# Exploring a minibinder for a bacterial DUF3168 domain-containing protein

Target, a DUF3168 domain-containing protein: MLPPIYTWLKASNAVKAIIGNTPRAYRHGEAPQDVTQPYVTWALVAGVPDNQLSSTPPSDRYTVQVDCWHTTDKGVEDLAKAVRNAIEPNAHLTAIPVNNRDPETKLYRIALQFDVLQTR

Starting minibinder: SIREQIAALKDFHRKNSGKYGEWLREAVKKGKITREQAIAMYRRSLRQFKRQLRALEEKLAAQ

Backbone model:
């Protein structure tokens, strides 16, 4: 039911080159407290009614946000490009909600938002 | 700068909205979504762009 974000990232050699062969990609809230940078987190965007249709839709519709975290500005851009390329065969980028250095963690963050259509 | 962020947001929207529309039309053609669903998805994307732009414009005005 959930879009297989981890599977898509693990299938990408470019992503694995940056975040490991068992890629450091976690559902939001599941990253280890002392996670090694760089890493990726992802979540369904709350409040989007992608499974609320009363009739049976042809595909499940999801909006997901995938956050890329890195210690350098160039590193986070390279990671975001790899992540986008890994996901875009199955989804479409709709927004880049965040592209800055996070004031709490001091890590560079790029958030990519995708619409995903998953055949039932 | 905030002005540069506004320019980048507008550029992203300009380059991406047509491709997104094509992707939605193909999804309808393949039977993955209905035409009404595609219109709703596109409208939601436009609302998000307008919200982001307005937020940046408010930050610029507050400088």
């Amino acid at each position: 039911m959930l879009p297989p974000i981890y599977t898509w990232l693990k299938a990408s050699n470019a992503v694995k080159a940056i975040i490991g062969n068992t890629p450091r990609a976690y559902r939001h809230g599941e990253a280890p407290q002392d996670v090694t940078q760089p890493y990726v987190t992802w979540a369904l965007v709350a409040g989007v009614p992608d499974n609320q249709l009363s009739s049976t839709p042809p595909s499940d519709r999801y909006t997901v946000q995938v956050d890329c975290w890195h210690t350098t500005d160039k590193g986070v851009e390279d990671l975001a490009k790899a992540v986008r390329n890994a996901i875009e065969p199955n989804a479409h980028l709709t927004a880049i909600p965040v592209n800055n250095r996070d004031p709490e963690t001091k890590l560079y963050r790029i958030a990519l938002q995708f619409d995903v259509l998953q055949t039932r | 700068s905030i002005r540069e962020q506004i320019a980048a947001l507008k550029d992203f929207h300009r380059k991406n909205s047509g491709k997104y529309g094509e992707w939605l039309r193909e999804a309808v053609k393949k039977g993955k979504i209905t035409r009404e669903q595609a219109i709703a998805m596109y409208r939601r994307s436009l609302r998000q762009f307008k919200r982001q732009l307005r937020a940046l414009e408010e930050k610029l005005a507050a400088q």

All structures here are models, and computation, not experiment, decides whether a mutation strengthens, weakens or maintains binding.

## Step 1

What do the binder mutations Gly31Ser and Arg44Gln do? The design ranks worse than the start, which remains the working design. Loop position 31 only grazes target Pro58 either way. In helix 2, Arg44 brushes target Thr63 and Asp115, whereas glutamine makes no lasting contact. Losing a positive charge near that aspartate may be the cost.

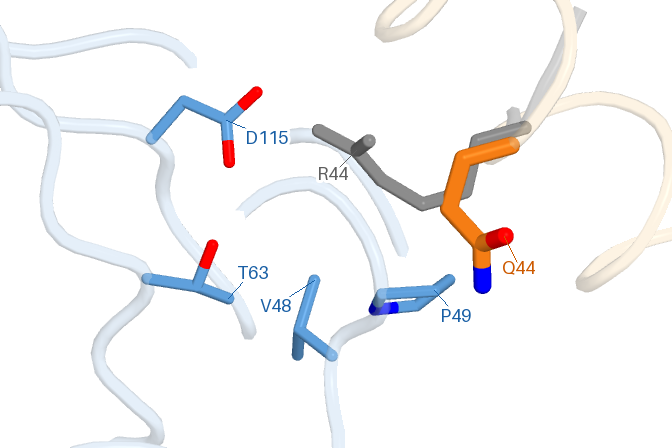
Arg44Gln near Thr63 and Asp115, with the old side chain gray, the new one orange and target residues blue. The close-ups each come from a single predicted structure, whose polar contacts are dashed; the description keeps to bonds found in a majority of the models.

## Step 2

How do Asn16Ala, Tyr20Glu, Gln48Asn and Gln52Glu fare together? Predicted binding is sharply reduced, and no reliable complex emerges. In helix 1 of the working design, Asn16 hydrogen-bonds to the target's Leu93 backbone, and Tyr20 to its Asp115. Alanine cannot make the first bond, and glutamate could repel the aspartate.

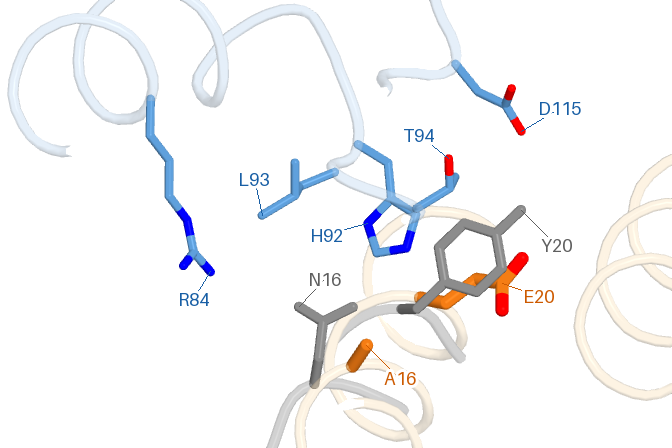
Tyr20Glu and Asn16Ala beside target His92, Leu93 and Asp115.

## Step 3

What about Tyr20Phe, Lys32Glu, Gln37Leu and Arg44Lys? This is a much poorer predicted binder, with an uncertain placement. Phenylalanine retains the ring that Tyr20 lays against target His92 and Thr94 but lacks the hydroxyl that bonds to Asp115. The other three mutations could matter as much.

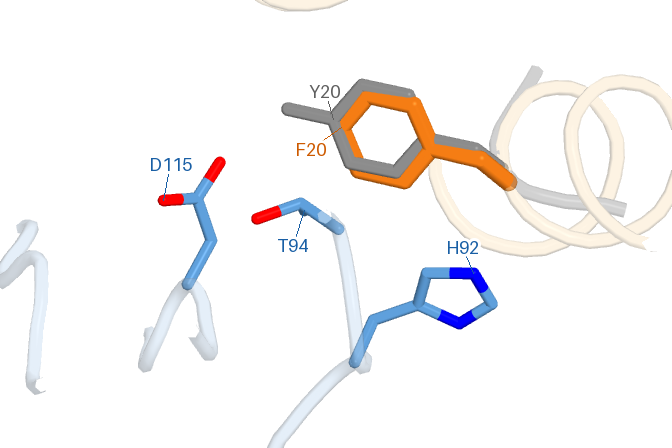
Tyr20Phe with target His92, Thr94 and Asp115.

## Step 4

How does the binder respond to Gln37Glu and Ser45Val in helix 2? It ranks better and becomes the working design. Gln37 rests against target Leu53 and Arg61; glutamate gives up the leucine but forms a salt bridge with the arginine. Valine, larger and more hydrophobic than serine, turns a glancing contact with target Thr94 into real packing. Either or both could explain the gain.

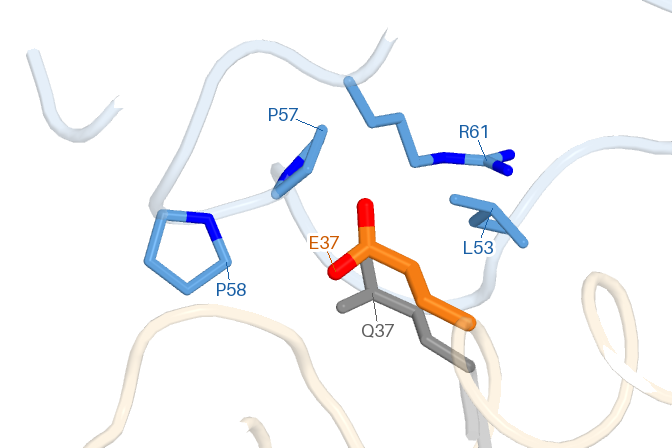
Gln37Glu near target Leu53 and Arg61.

## Step 5

What follows from Phe12Leu and Gln52Ala? The design ranks far worse. Phe12, in helix 1, spans target Leu93, Thr94, Ala95 and Ile96, while leucine reaches only the last two. Ala52 also loses glutamine's faint contacts around target Ile96. The patch probably needs a broad side chain, although neither mutation is tested alone.

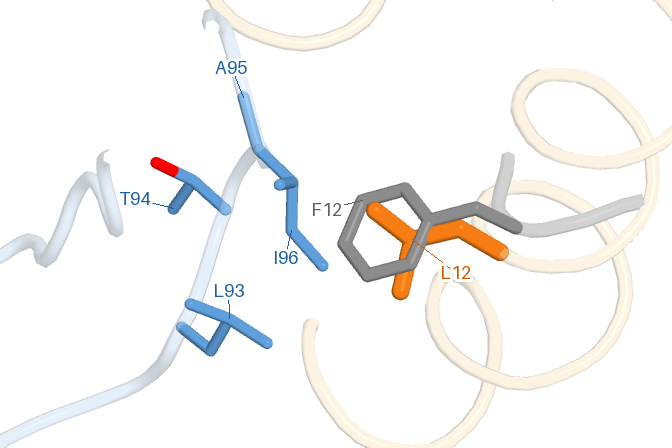
Phe12Leu against target residues Leu93 to Ile96.

## Step 6

What happens with Asn16Ser, Tyr20Arg, Glu36Val and Glu37Arg? Predicted binding is greatly reduced. Ser16 loses the backbone bond to target Leu93, and Arg20 engages His92 but abandons Thr94 and Asp115. Arg37 trades the salt bridge to target Arg61 for one to Asp50, which does not rescue the combination.

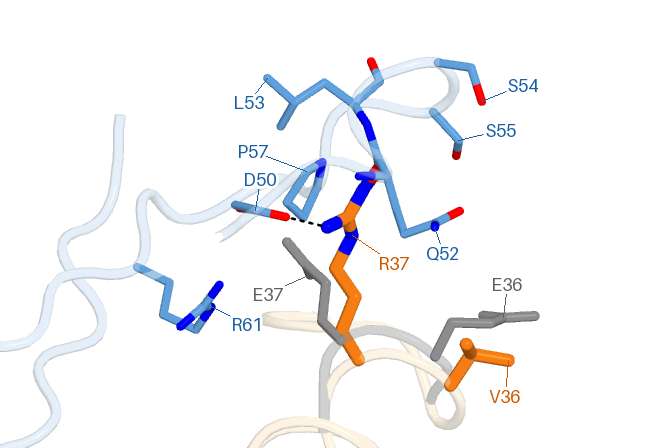
Glu37Arg and Glu36Val near target Asp50, Leu53 and Arg61.

## Step 7

Do Lys32His and Glu36Gln make a difference? Predicted binding is essentially unchanged, and the working design stays. In the loop, Lys32 uses its backbone to hydrogen-bond with target Ser59; histidine instead leans on Thr119, perhaps an even exchange. Position 36 loses only a marginal contact with target Leu53.

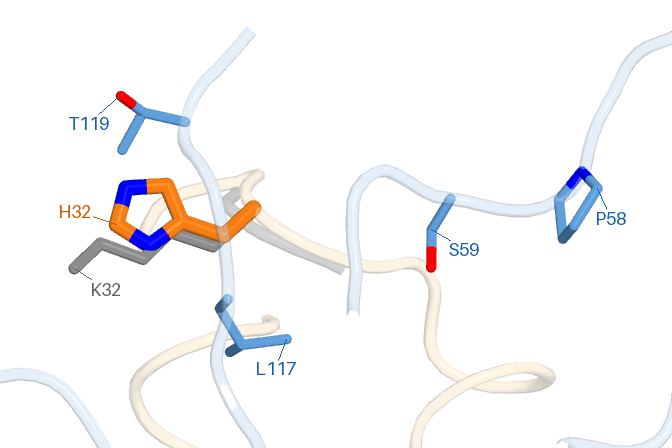
Lys32His beside target Ser59 and Thr119.

## Step 8

How do Lys19Arg, Ala27Met, Ile33Trp and Gln52Met rank? Far worse, with no trustworthy binding arrangement. Ala27 and the loop's Ile33 both lie by target Leu117, so enlarging them together may crowd that spot, though there is no dependable structure to confirm it.

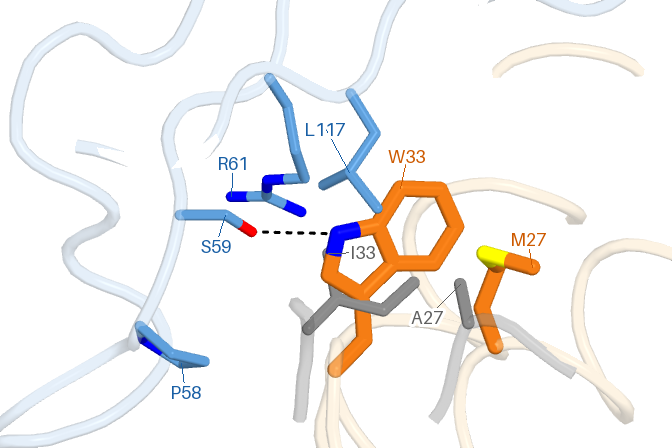
Ile33Trp and Ala27Met near target Arg61 and Leu117.

## Step 9

What comes of Arg44Ser and Gln48Thr? The result is a much poorer predicted binder. In the working design, Arg44 forms a salt bridge with target Asp115, and Gln48 hydrogen-bonds to Gln113. Neither replacement holds a contact, suggesting that helix 2 needs long polar side chains to reach this strand.

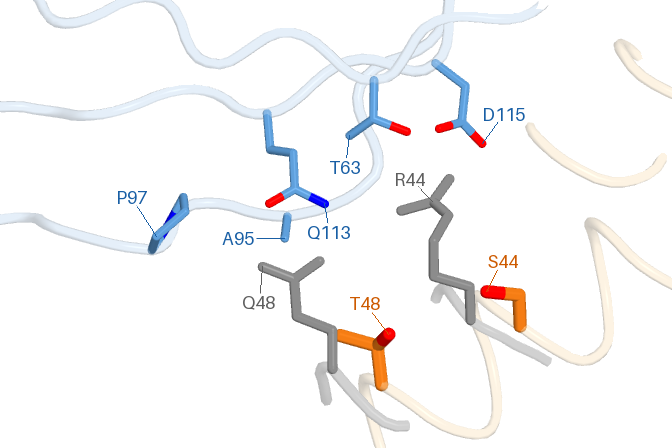
Arg44Ser and Gln48Thr opposite target Gln113 and Asp115.

## Step 10

Where do Phe12Trp, Ile33Val, Gln48Leu and Gln52Arg leave the design? It ranks far worse. Trp12 and Val33 keep their predecessors' partners, and Arg52 adds a hydrogen bond to the target's Ile96 backbone. The clear loss is the bond to target Gln113, which leucine cannot make, but the contacts may not explain the whole drop.

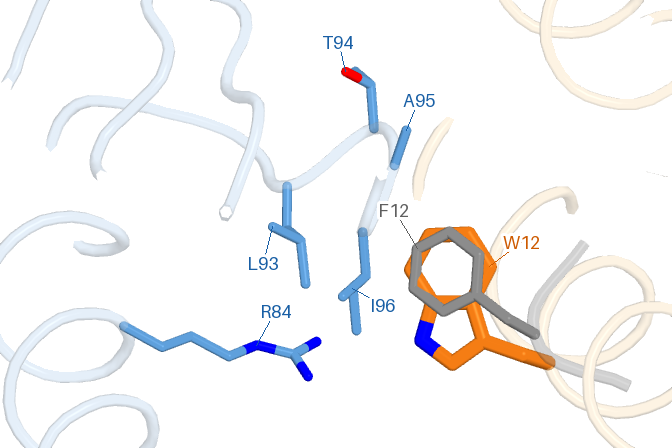
Phe12Trp beside target Arg84 and Leu93 to Ile96.

## Step 11

What is the effect of Tyr20Leu, Lys32Val, Glu37Lys and Gln48Ile? Predicted binding is heavily reduced, and the binder finds no convincing position. Leucine and isoleucine cannot supply the hydrogen bonds to target Asp115 and Gln113, while Lys37 would bring a like charge toward Arg61.

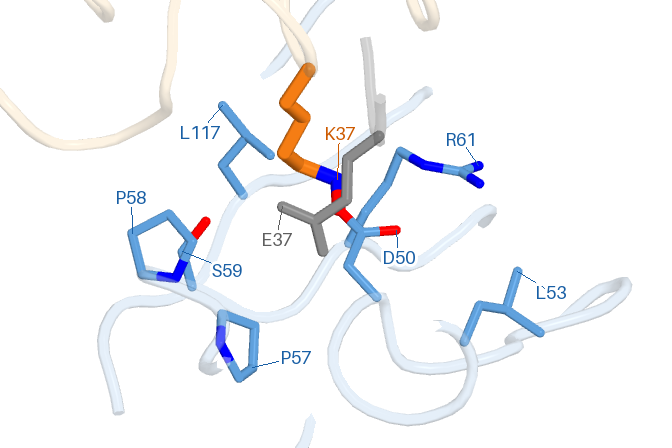
Glu37Lys near target Asp50 and Arg61.

## Step 12

How does the set Phe12Met, Ile33Tyr, Glu37Asp and Val45Leu do? It ranks far worse and yields no reliable complex. Phe12 and Val45 both press on target Thr94, so reshaping them may spoil a shared fit, but the cause remains open.

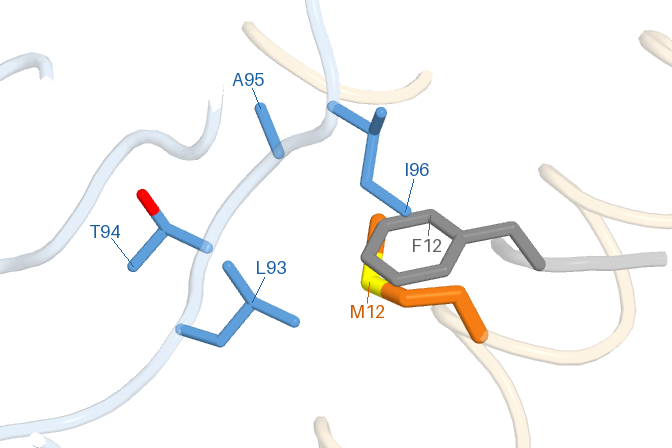
Phe12Met alongside target Leu93 to Ile96.

## Step 13

And Phe12Leu with Ile33Ala, Glu36Leu and Glu37Asp? These make a much poorer predicted binder. Asp37 preserves the salt bridge to target Arg61 and adds hydrogen bonds to Ser54. However, Leu12 again misses target Leu93 and Thr94, Ala33 scarcely reaches Leu117, and Lys32 loses its bond to the Ser59 backbone. The lost contacts seem to outweigh the new ones.

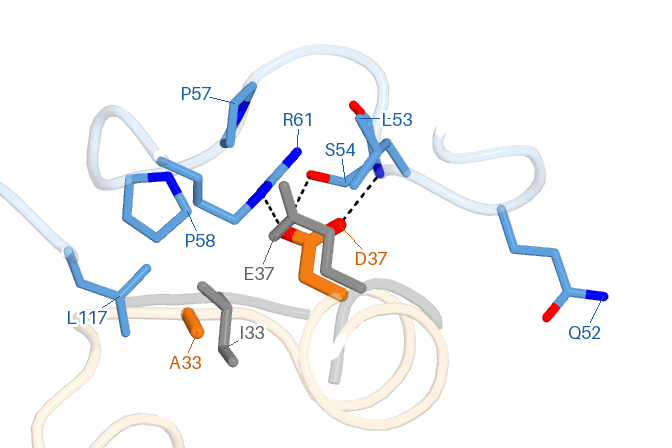
Glu37Asp and Ile33Ala near target Ser54, Arg61 and Leu117.

## Step 14

What do Phe12Asn, Lys19Leu, Glu37Val and Arg44Met bring? Predicted binding is severely reduced, leaving the binder's placement in doubt. The set removes the aromatic ring at position 12 and the charges that pair with target Arg61 and Asp115; any of these losses could be responsible.

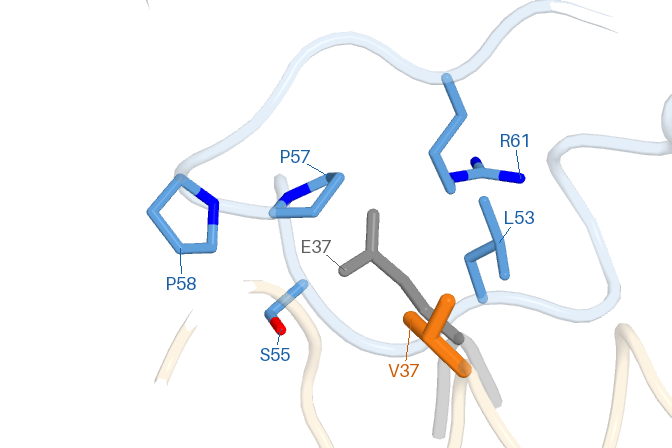
Glu37Val beside target Leu53 and Arg61.

## Step 15

How do Tyr20His and Ala27Gly compare with the working design? They rank worse. Histidine still hydrogen-bonds to target Asp115 but no longer packs against it, and glycine may loosen helix 1. Binder Asn16 and Trp23 gain contacts, yet Phe12 slips off target Ile96 and Lys32 releases Ser59, suggesting a shifted fit.

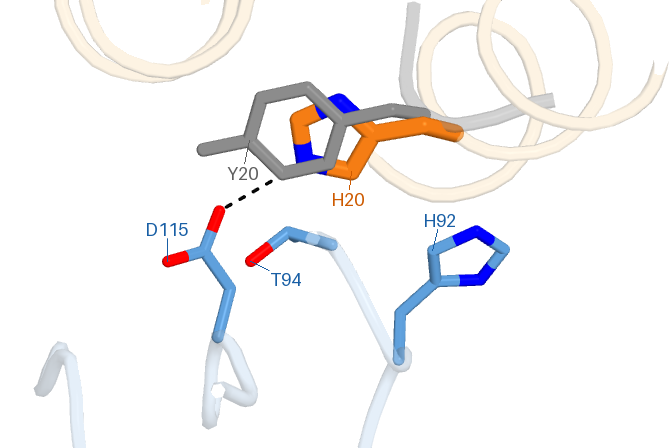
Tyr20His with target His92, Thr94 and Asp115.

## Step 16

What results from Glu4Arg, Leu9Ile, Phe49His and Arg51Glu? Predicted binding is improved, and all four are carried forward. None of these helical positions touches the target steadily before or after, so contacts do not explain the gain. Changes in the binder's own packing or charge distribution are possible reasons.

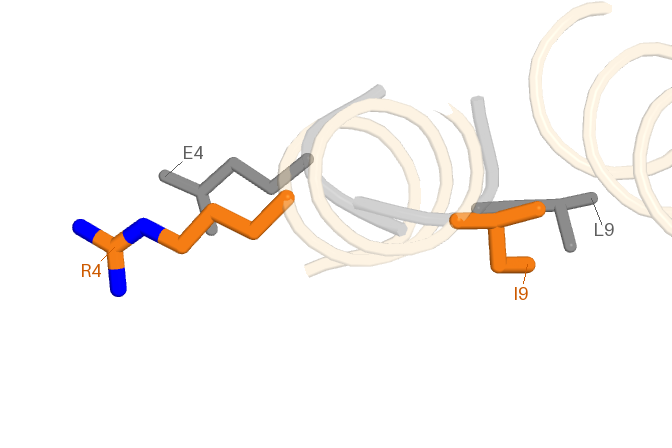
Glu4Arg and Leu9Ile, with no target residue near enough to be drawn.

## What the predictions favor

The best design combines the mutations of steps 4 and 16. It ranks far better than the start and has a confidently modelled interface.

Final minibinder: SIRRQIAAIKDFHRKNSGKYGEWLREAVKKGKITREEAIAMYRRVLRQHKEQLRALEEKLAAQ

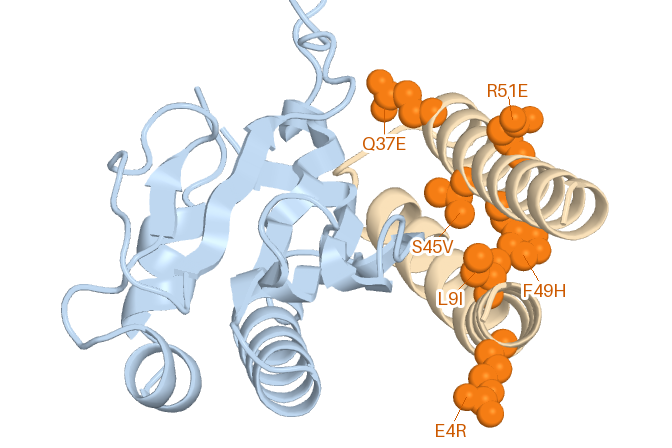
The final complex, with the target pale blue, the binder pale orange and the side chains that differ from the start as orange spheres.

The predictions favor broad aromatic coverage from helix 1: Phe12 across target Leu93 to Ile96, Tyr20 on His92 and Thr94 with its hydroxyl bonded to Asp115, and Trp23, never mutated here, on Ala91, His92, Asp115 and Leu117. Medium-sized hydrophobic residues fill in, with Ile33 against target Arg61 and Leu117, and Val45 against Thr94. Met41, also unvaried, lies on Asp115.

Polar residues with the right reach complete the interface. Binder Arg44 pairs with target Asp115, Gln48 bonds to Gln113, and Asn16 and Gln52 bond to the backbones of Leu93 and Ile96. The Lys32 backbone meets target Ser59, though histidine appears tolerable there. Glu37 arrives in a favorable pair, but its salt bridge to Arg61 is not among the final model's steady contacts, so its role is less certain.

The models argue against shrinking Phe12, replacing Tyr20, adding bulk near target Leu117, or removing the charge and polar reach of Arg44 and Gln48. Because every step changes several residues, these preferences are inferences from combinations.